Engineer: The target is a DUF4440 domain-containing protein from a Candidatus Melainabacteria bacterium: MDTTTVQYEIQVLEDKLVEAELRPDPNFFQTYLDDNAIMVNEGNAAMMKDKVVAAHQPGAGPKFTRVEMFDMQIIDHGTAAVVVCNGEYEMPGKTHKLKFTRTWVKKPEGWRIVSGTVA

The starting minibinder is: MTKEEIRKELLRRLYELIVKIRRQIRRIQYLGPEKVPTLKKKLEEFEKEYEEIKKLIEEYGVVDEEVQKFMDDAEEFLKELKELIEELEKSQ

Here is the predicted structure of the unmutated complex.
Amino acid sequence: MDTTTVQYEIQVLEDKLVEAELRPDPNFFQTYLDDNAIMVNEGNAAMMKDKVVAAHQPGAGPKFTRVEMFDMQIIDHGTAAVVVCNGEYEMPGKTHKLKFTRTWVKKPEGWRIVSGTVA
Amino acid sequence: MTKEEIRKELLRRLYELIVKIRRQIRRIQYLGPEKVPTLKKKLEEFEKEYEEIKKLIEEYGVVDEEVQKFMDDAEEFLKELKELIEELEKSQ
Repeated sequence: MDTTTVQYEIQVLEDKLVEAELRPDPNFFQTYLDDNAIMVNEGNAAMMKDKVVAAHQPGAGPKFTRVEMFDMQIIDHGTAAVVVCNGEYEMPGKTHKLKFTRTWVKKPEGWRIVSGTVA
Repeated sequence: MTKEEIRKELLRRLYELIVKIRRQIRRIQYLGPEKVPTLKKKLEEFEKEYEEIKKLIEEYGVVDEEVQKFMDDAEEFLKELKELIEELEKSQ
């Protein structure tokens, strides 16, 4: 598959991820996190899929008024793609400025996130 | 440049244009009607870039199923952005 096509497929999914962070939408994470996905926030214990999905239930965490990603790089590794980007998550009185990495793997059912970090 | 190299470059330009259009579609929900003139200017710039890319794709004969999909998507997103700008303008 062409590198530009991999980048486009991942960009579409990353756009959906931004919406899922904002709403929030736990169903995105239920679908697109691999069952063995591991997510790490700097300085915190790693989170497995069930905890990530739970954290995105309405009311489970802070309510964001704006979520944006920018400076995104999508690096094609064939059946895997690595994403690096900056993000801003706004809530009343505070804006979090974050840096993300995410690794997507192409599985028979489609792309799935297998790992991510936030700092 | 070979025909394949031209195809790859034009596909890359389409991809980057689509990313810019989609980002503007997402951002418009945070903007007020005072931004309509700026948004219309950006839309005109996006439309011009798309037409330039489309003309080159046709000129070099590099259309295929994948290129056509990117073109169809770009046209759909341009239409969506235009409609969103019109809705924002009406909210004045």

Every structure and outcome here is a computed prediction, with no binding measured.

Tell me whether the binder substitutions R to N at position 7 and R to Y at position 22 affect binding.

Analyst: They seem to: predicted binding weakens sharply, and no reliable pose remains. Binder R7 has no steady contact, so losing R22's salt bridge to target D15 is the likelier cause.

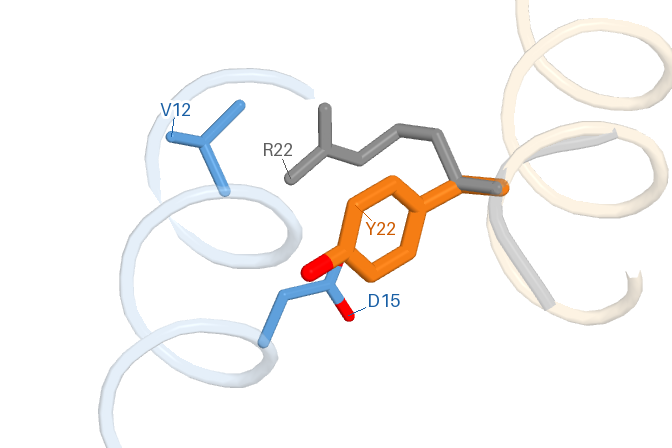
R to Y at position 22 near target V12 and D15, with the old side chain gray, the new orange and target residues blue. Each close-up shows one of several predicted models, with close polar atoms joined by dashes; a bond that most other predictions lack is treated as absent in the text.

Engineer: Might K to Y at position 8, R to E at position 12 and I to L at position 18 weaken binding?

Analyst: Yes, much poorer binding is expected, with no dependable pose. Originally, binder I18 packs against target Y8, while K8 and R12 graze target D2 and T4. No single cause is separable.

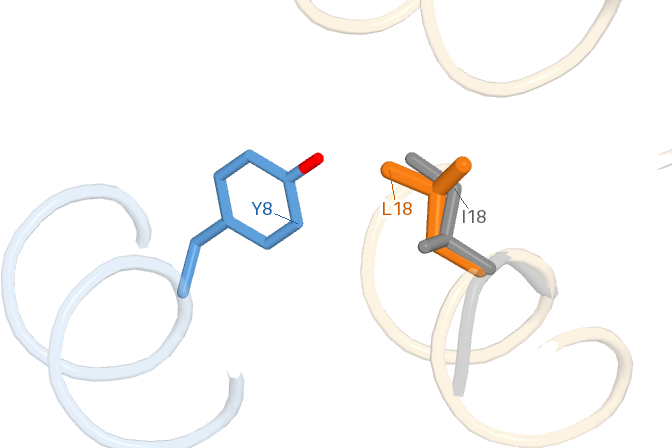
I to L at position 18, beside target Y8.

Engineer: With L to K at position 11 and Y to F at position 15, does the binder become less sticky?

Analyst: No, it is predicted to be stickier, and becomes the running best. Binder K11 keeps leucine's packing on target T4, and its charged amine adds a salt bridge to D2 and a hydrogen bond to T5. Binder F15 covers target T4, Q7 and Y8 as tyrosine does. Elsewhere, binder Y30 gains a hydrogen bond to target V67's backbone.

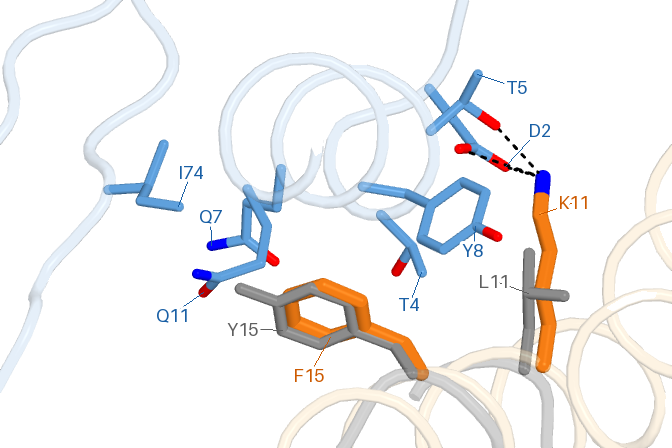
L to K at position 11 and Y to F at position 15, near target D2, T4, T5 and Y8.

Engineer: How does K to R at position 11, Y to E at position 30 and E to D at position 66 rank?

Analyst: Far below the running best in predicted binding, without a trustworthy pose. Glutamate replaces a ring resting on target R66 and E68 and might repel the latter, though all three positions hold contacts.

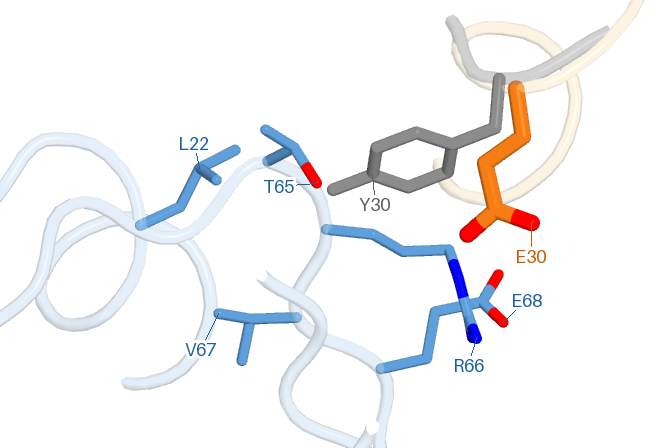
Y to E at position 30, near target R66, V67 and E68.

Engineer: Would F to Y at position 15, Y to K at position 30 and F to V at position 77 cost grip?

Analyst: Yes, the modelled grip loosens greatly, and the pose is uncertain. The starting binder accommodates Y15, and F77 only brushes target Y8, so suspicion falls on losing binder Y30.

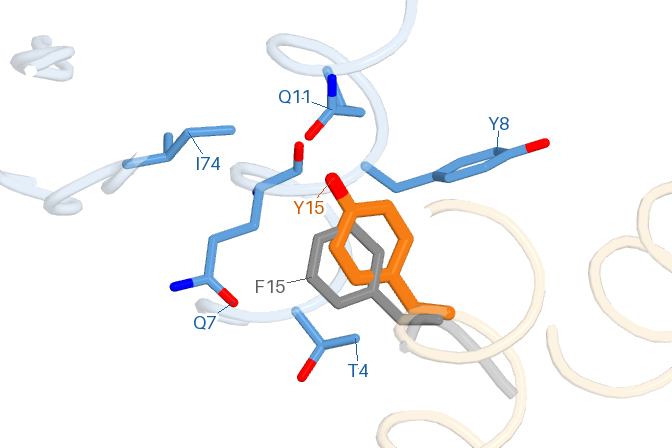
F to Y at position 15, near target T4, Q7 and Y8.

Engineer: Tell me whether F to W at position 15 and R to Y at position 22 affect binding.

Analyst: Apparently so: predicted binding falls steeply, with no settled pose. Tyrosine cannot form the salt bridge to target D15, and the bulkier tryptophan may crowd target Y8.

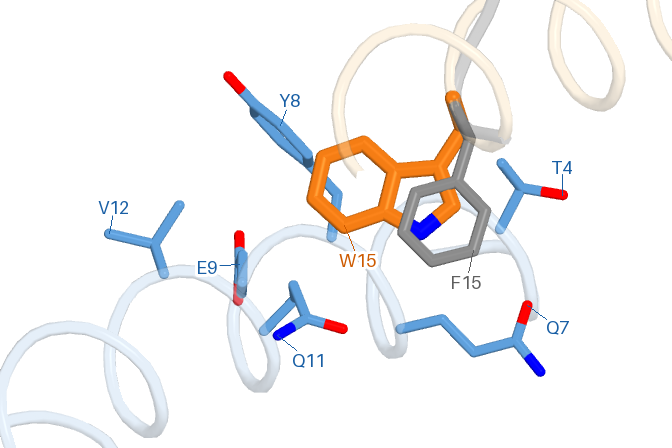
F to W at position 15, near target Q7, Y8 and Q11.

Engineer: Might the variant with R to Q at position 12 and R to G at position 22 bind more poorly?

Analyst: Yes, far poorer binding is expected, and its placement is unclear. Binder R12 only grazes target T4, whereas glycine removes the charge paired with target D15 and may destabilize the binder's first helix.

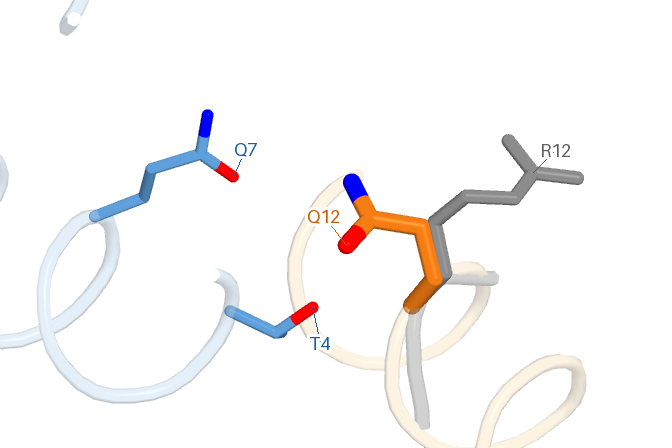
R to Q at position 12, near target T4 and Q7.

Engineer: With K to Q at position 11 and F to V at position 70, is the binder less sticky?

Analyst: Yes, much less, as modelled. Glutamine loses the bridge to target D2 and merely skims T5, while valine reaches target Y8 but no longer T4. Binder F15 slips from target T4 and Q7 toward T3, and new contacts with target E19 apparently cannot compensate.

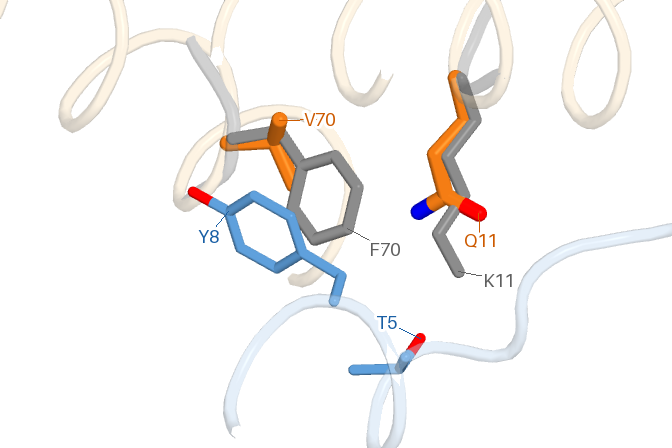
K to Q at position 11 and F to V at position 70, near target T5 and Y8.

Engineer: Where does R to Y at position 7 with E to R at position 66 rank?

Analyst: Far below the running best, by prediction. Binder Y7 makes no steady contact. Arginine turns a like-charge pairing with target D2 into a salt bridge, but binder K11 loses its hydrogen bond to target T5. These contacts hardly explain so large a drop.

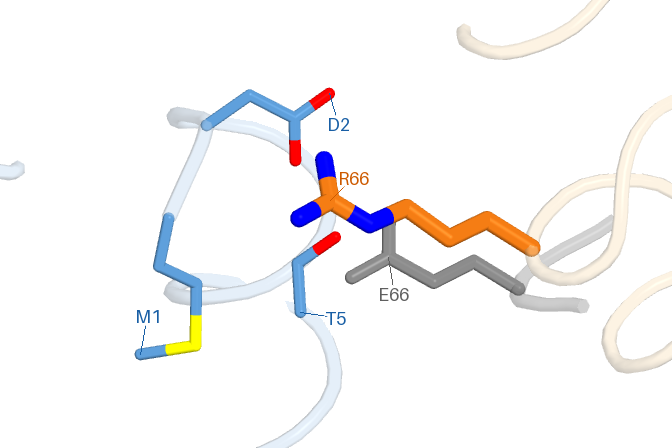
E to R at position 66, near target D2 and T5.

Engineer: Would a variant with I to N at position 18 and E to Y at position 66 lose grip?

Analyst: Yes, its predicted grip loosens markedly. Binder N18 still meets target Y8, though a polar amide probably suits that ring less well. Binder Y66 lies against target T5 without glutamate's hydrogen bond.

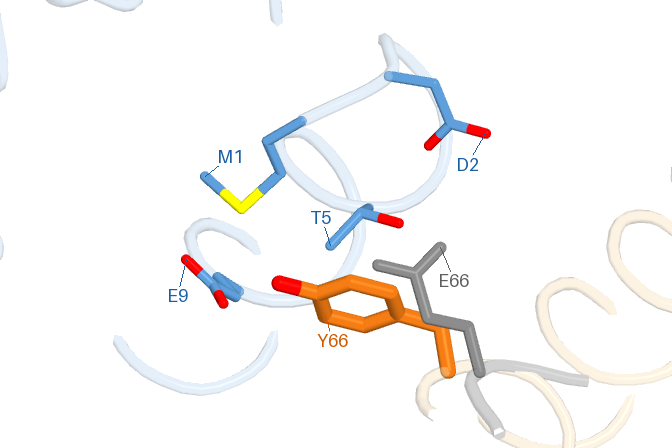
E to Y at position 66, near target D2, T5 and E9.

Engineer: Tell me whether F to I at position 70 and F to L at position 77 affect binding.

Analyst: They seem to: computed binding weakens greatly, leaving no reliable pose. Binder F70 covers target T4 and Y8, and F77 brushes the latter, so the smaller replacements may fit that surface poorly.

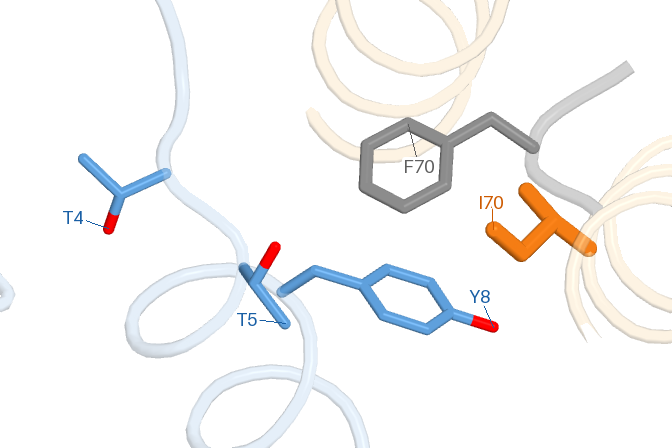
F to I at position 70, near target T4, T5 and Y8.

Engineer: Might R to Q at position 12 and F to K at position 77 give poorer binding?

Analyst: No, better binding is expected, and both enter the running best. Binder Q12 turns a glancing contact with target T4 into a hydrogen bond, while K77 has no steady contact. Binder R22 loses packing on target D15 but keeps its salt bridge. This suggests glycine at position 22 caused the earlier Q12 variant's drop.

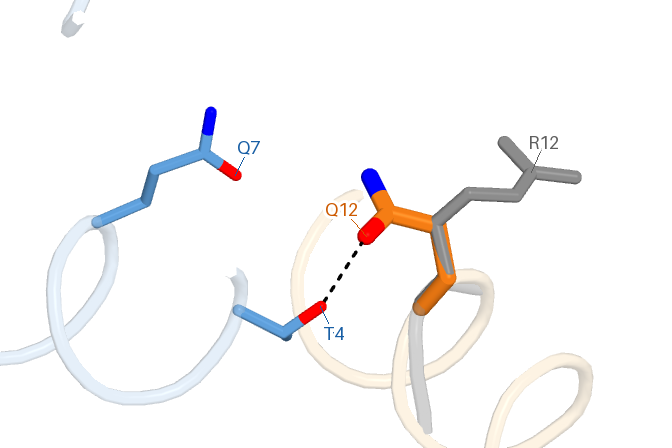
R to Q at position 12, beside target T4 and Q7.

Engineer: With Q to R at position 29 and E to D at position 66, does stickiness fall?

Analyst: No, predicted stickiness is about equal, so the running best stands. Binder R29 bridges to target E19 and packs against L22, both of which glutamine only skims. The shorter D66 loses the hydrogen bond and packing with target T5, so the effects may cancel.

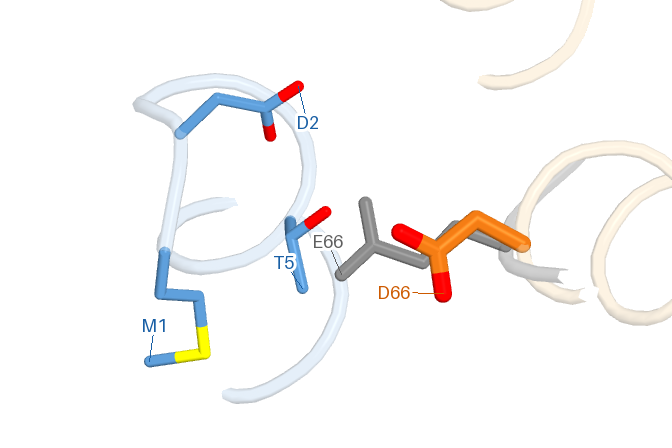
E to D at position 66, near target D2 and T5.

Engineer: How does F to Y at position 15, I to E at position 18 and Q to R at position 29 rank?

Analyst: Far below the running best in the predictions, with no clear pose. Binder Y15 and R29 are tolerated elsewhere, which points to E18 placing a charge where isoleucine packs against target Y8.

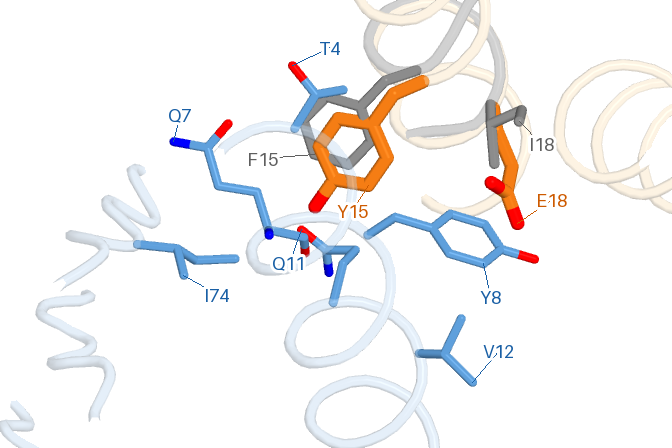
F to Y at position 15 and I to E at position 18, around target Y8.

Engineer: Would F to E at position 15, R to Y at position 23 and F to T at position 70 loosen the grip?

Analyst: Yes, severely, as modelled, and placement is uncertain. Binder R23 only grazes the target's F70. Swapping two rings over target T4 and Y8 for polar groups probably matters more.

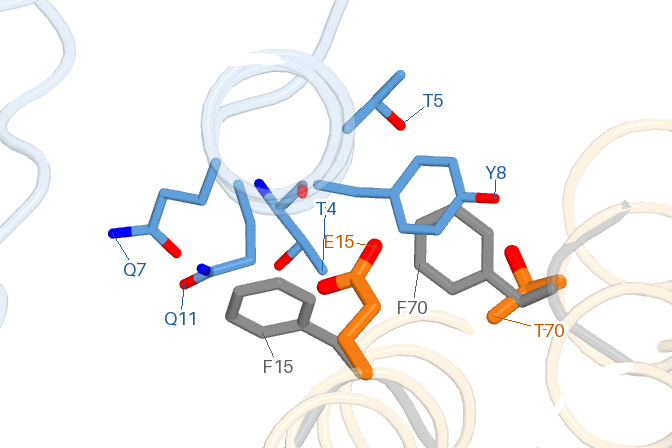
F to E at position 15 and F to T at position 70, near target T4 and Y8.

Engineer: Tell me whether V to A at position 19 and F to L at position 70 affect binding.

Analyst: They appear to: predicted binding is far weaker, without a dependable pose. Both shrink packing side chains, one against target Q11 and the other against target T4 and Y8, possibly leaving gaps.

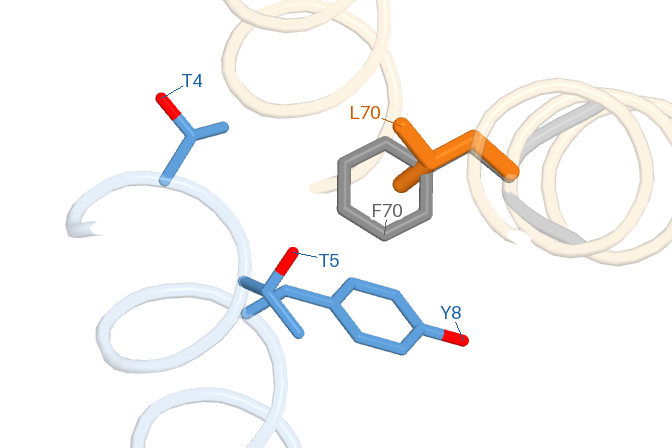
F to L at position 70, near target T4, T5 and Y8.

Engineer: Might K to S at position 11, R to I at position 22 and R to A at position 27 weaken binding?

Analyst: Yes, much weaker binding is expected, and no convincing pose emerges. The substitutions remove the positive partners of target D2, D15 and E68, suggesting that charge pairing matters on this acidic surface.

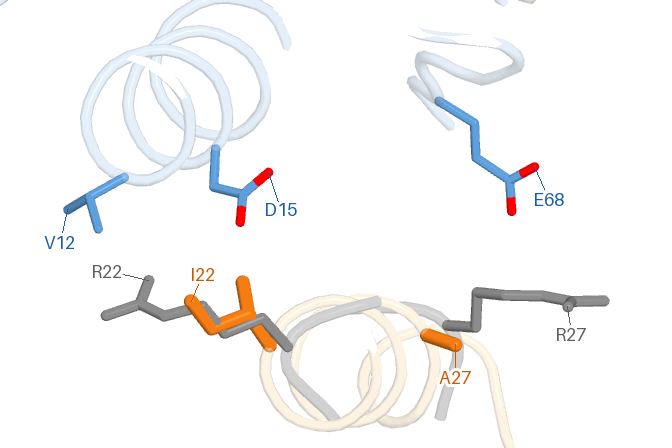
R to I at position 22 and R to A at position 27, near target D15 and E68.

Engineer: With Q to R at position 29, V to A at position 63 and F to M at position 70, is the binder less sticky?

Analyst: No, it is predicted to be stickier, and all three join the running best. Binder R29 again engages target E19 and L22, this time with binder E66 retained. Flexible M70 keeps the packing on target Y8 but gives up T4, which binder K11 now packs against. Position 63 makes no steady contact either way. No substitution can take sole credit.

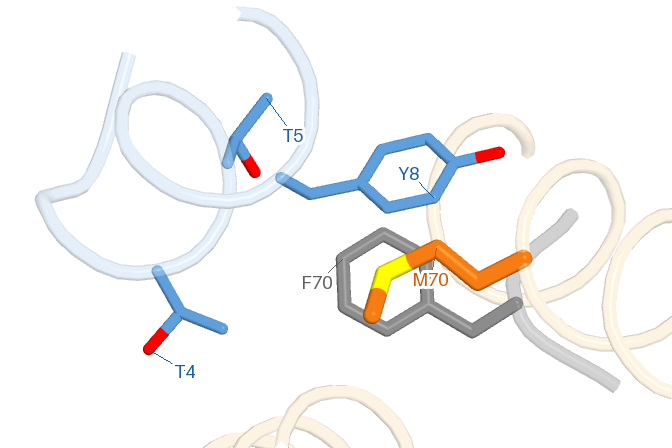
F to M at position 70, near target T4, T5 and Y8.

Engineer: Where does R to Q at position 23, E to D at position 66 and K to L at position 69 rank?

Analyst: Far below the running best in predicted binding. Binder D66 trades packing on target T5 for a hydrogen bond, and the other two positions stay peripheral. Farther off, binder R26 leaves target D15 for E19 and V67's backbone, and binder R29 loses target E19 and L22. That rearrangement may explain the drop.

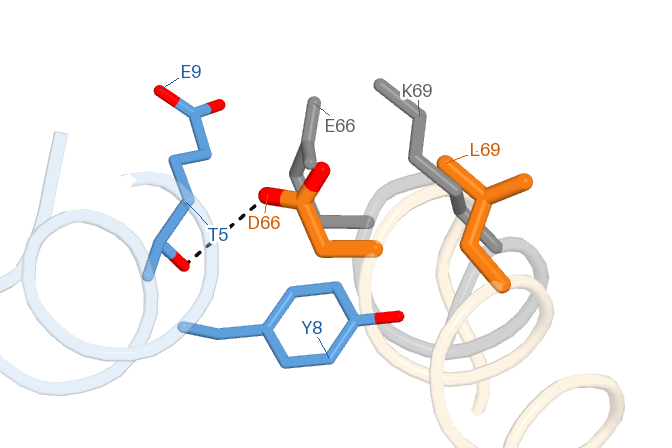
E to D at position 66 and K to L at position 69, near target T5, Y8 and E9.

Engineer: Which design is best overall?

Analyst: The one carrying K11, Q12, F15, R29, A63, M70 and K77, predicted to bind far better than the start, with a confident interface: MTKEEIRKELKQRLFELIVKIRRQIRRIRYLGPEKVPTLKKKLEEFEKEYEEIKKLIEEYGVADEEVQKMMDDAEEKLKELKELIEELEKSQ

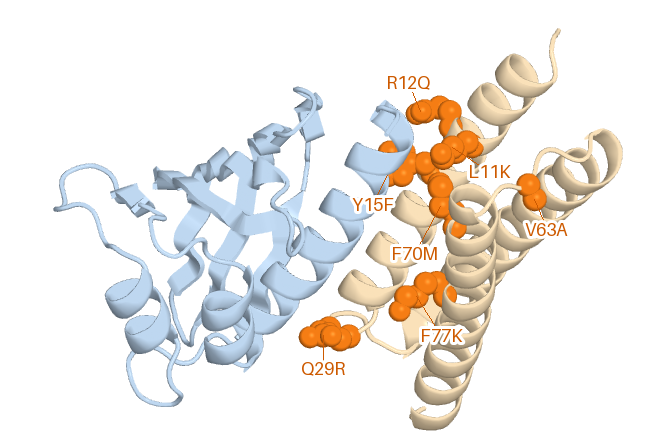
The final complex, target pale blue and binder pale orange, with side chains that differ from the start as orange spheres.

Engineer: What does this target want from a binder?

Analyst: The predictions favor nonpolar packing around target Y8 from binder F15, I18 and M70, with D73 hydrogen bonding to it and V19 against target Q11. They favor positive partners for the target's acids: binder K11 for D2, R22 and R26 for D15, and R29 for E19. At the edges, binder Q12 offers an amide to target T4, E66 rests on target T5, and aromatic Y30 lies along the target strand from R66 to E68.

They disfavor removing those positive charges, putting polar groups at position 18, replacing Y30, or using branched side chains at position 70. An added salt bridge does not guarantee a predicted gain. Since every variant combines substitutions, each single-position preference remains an inference.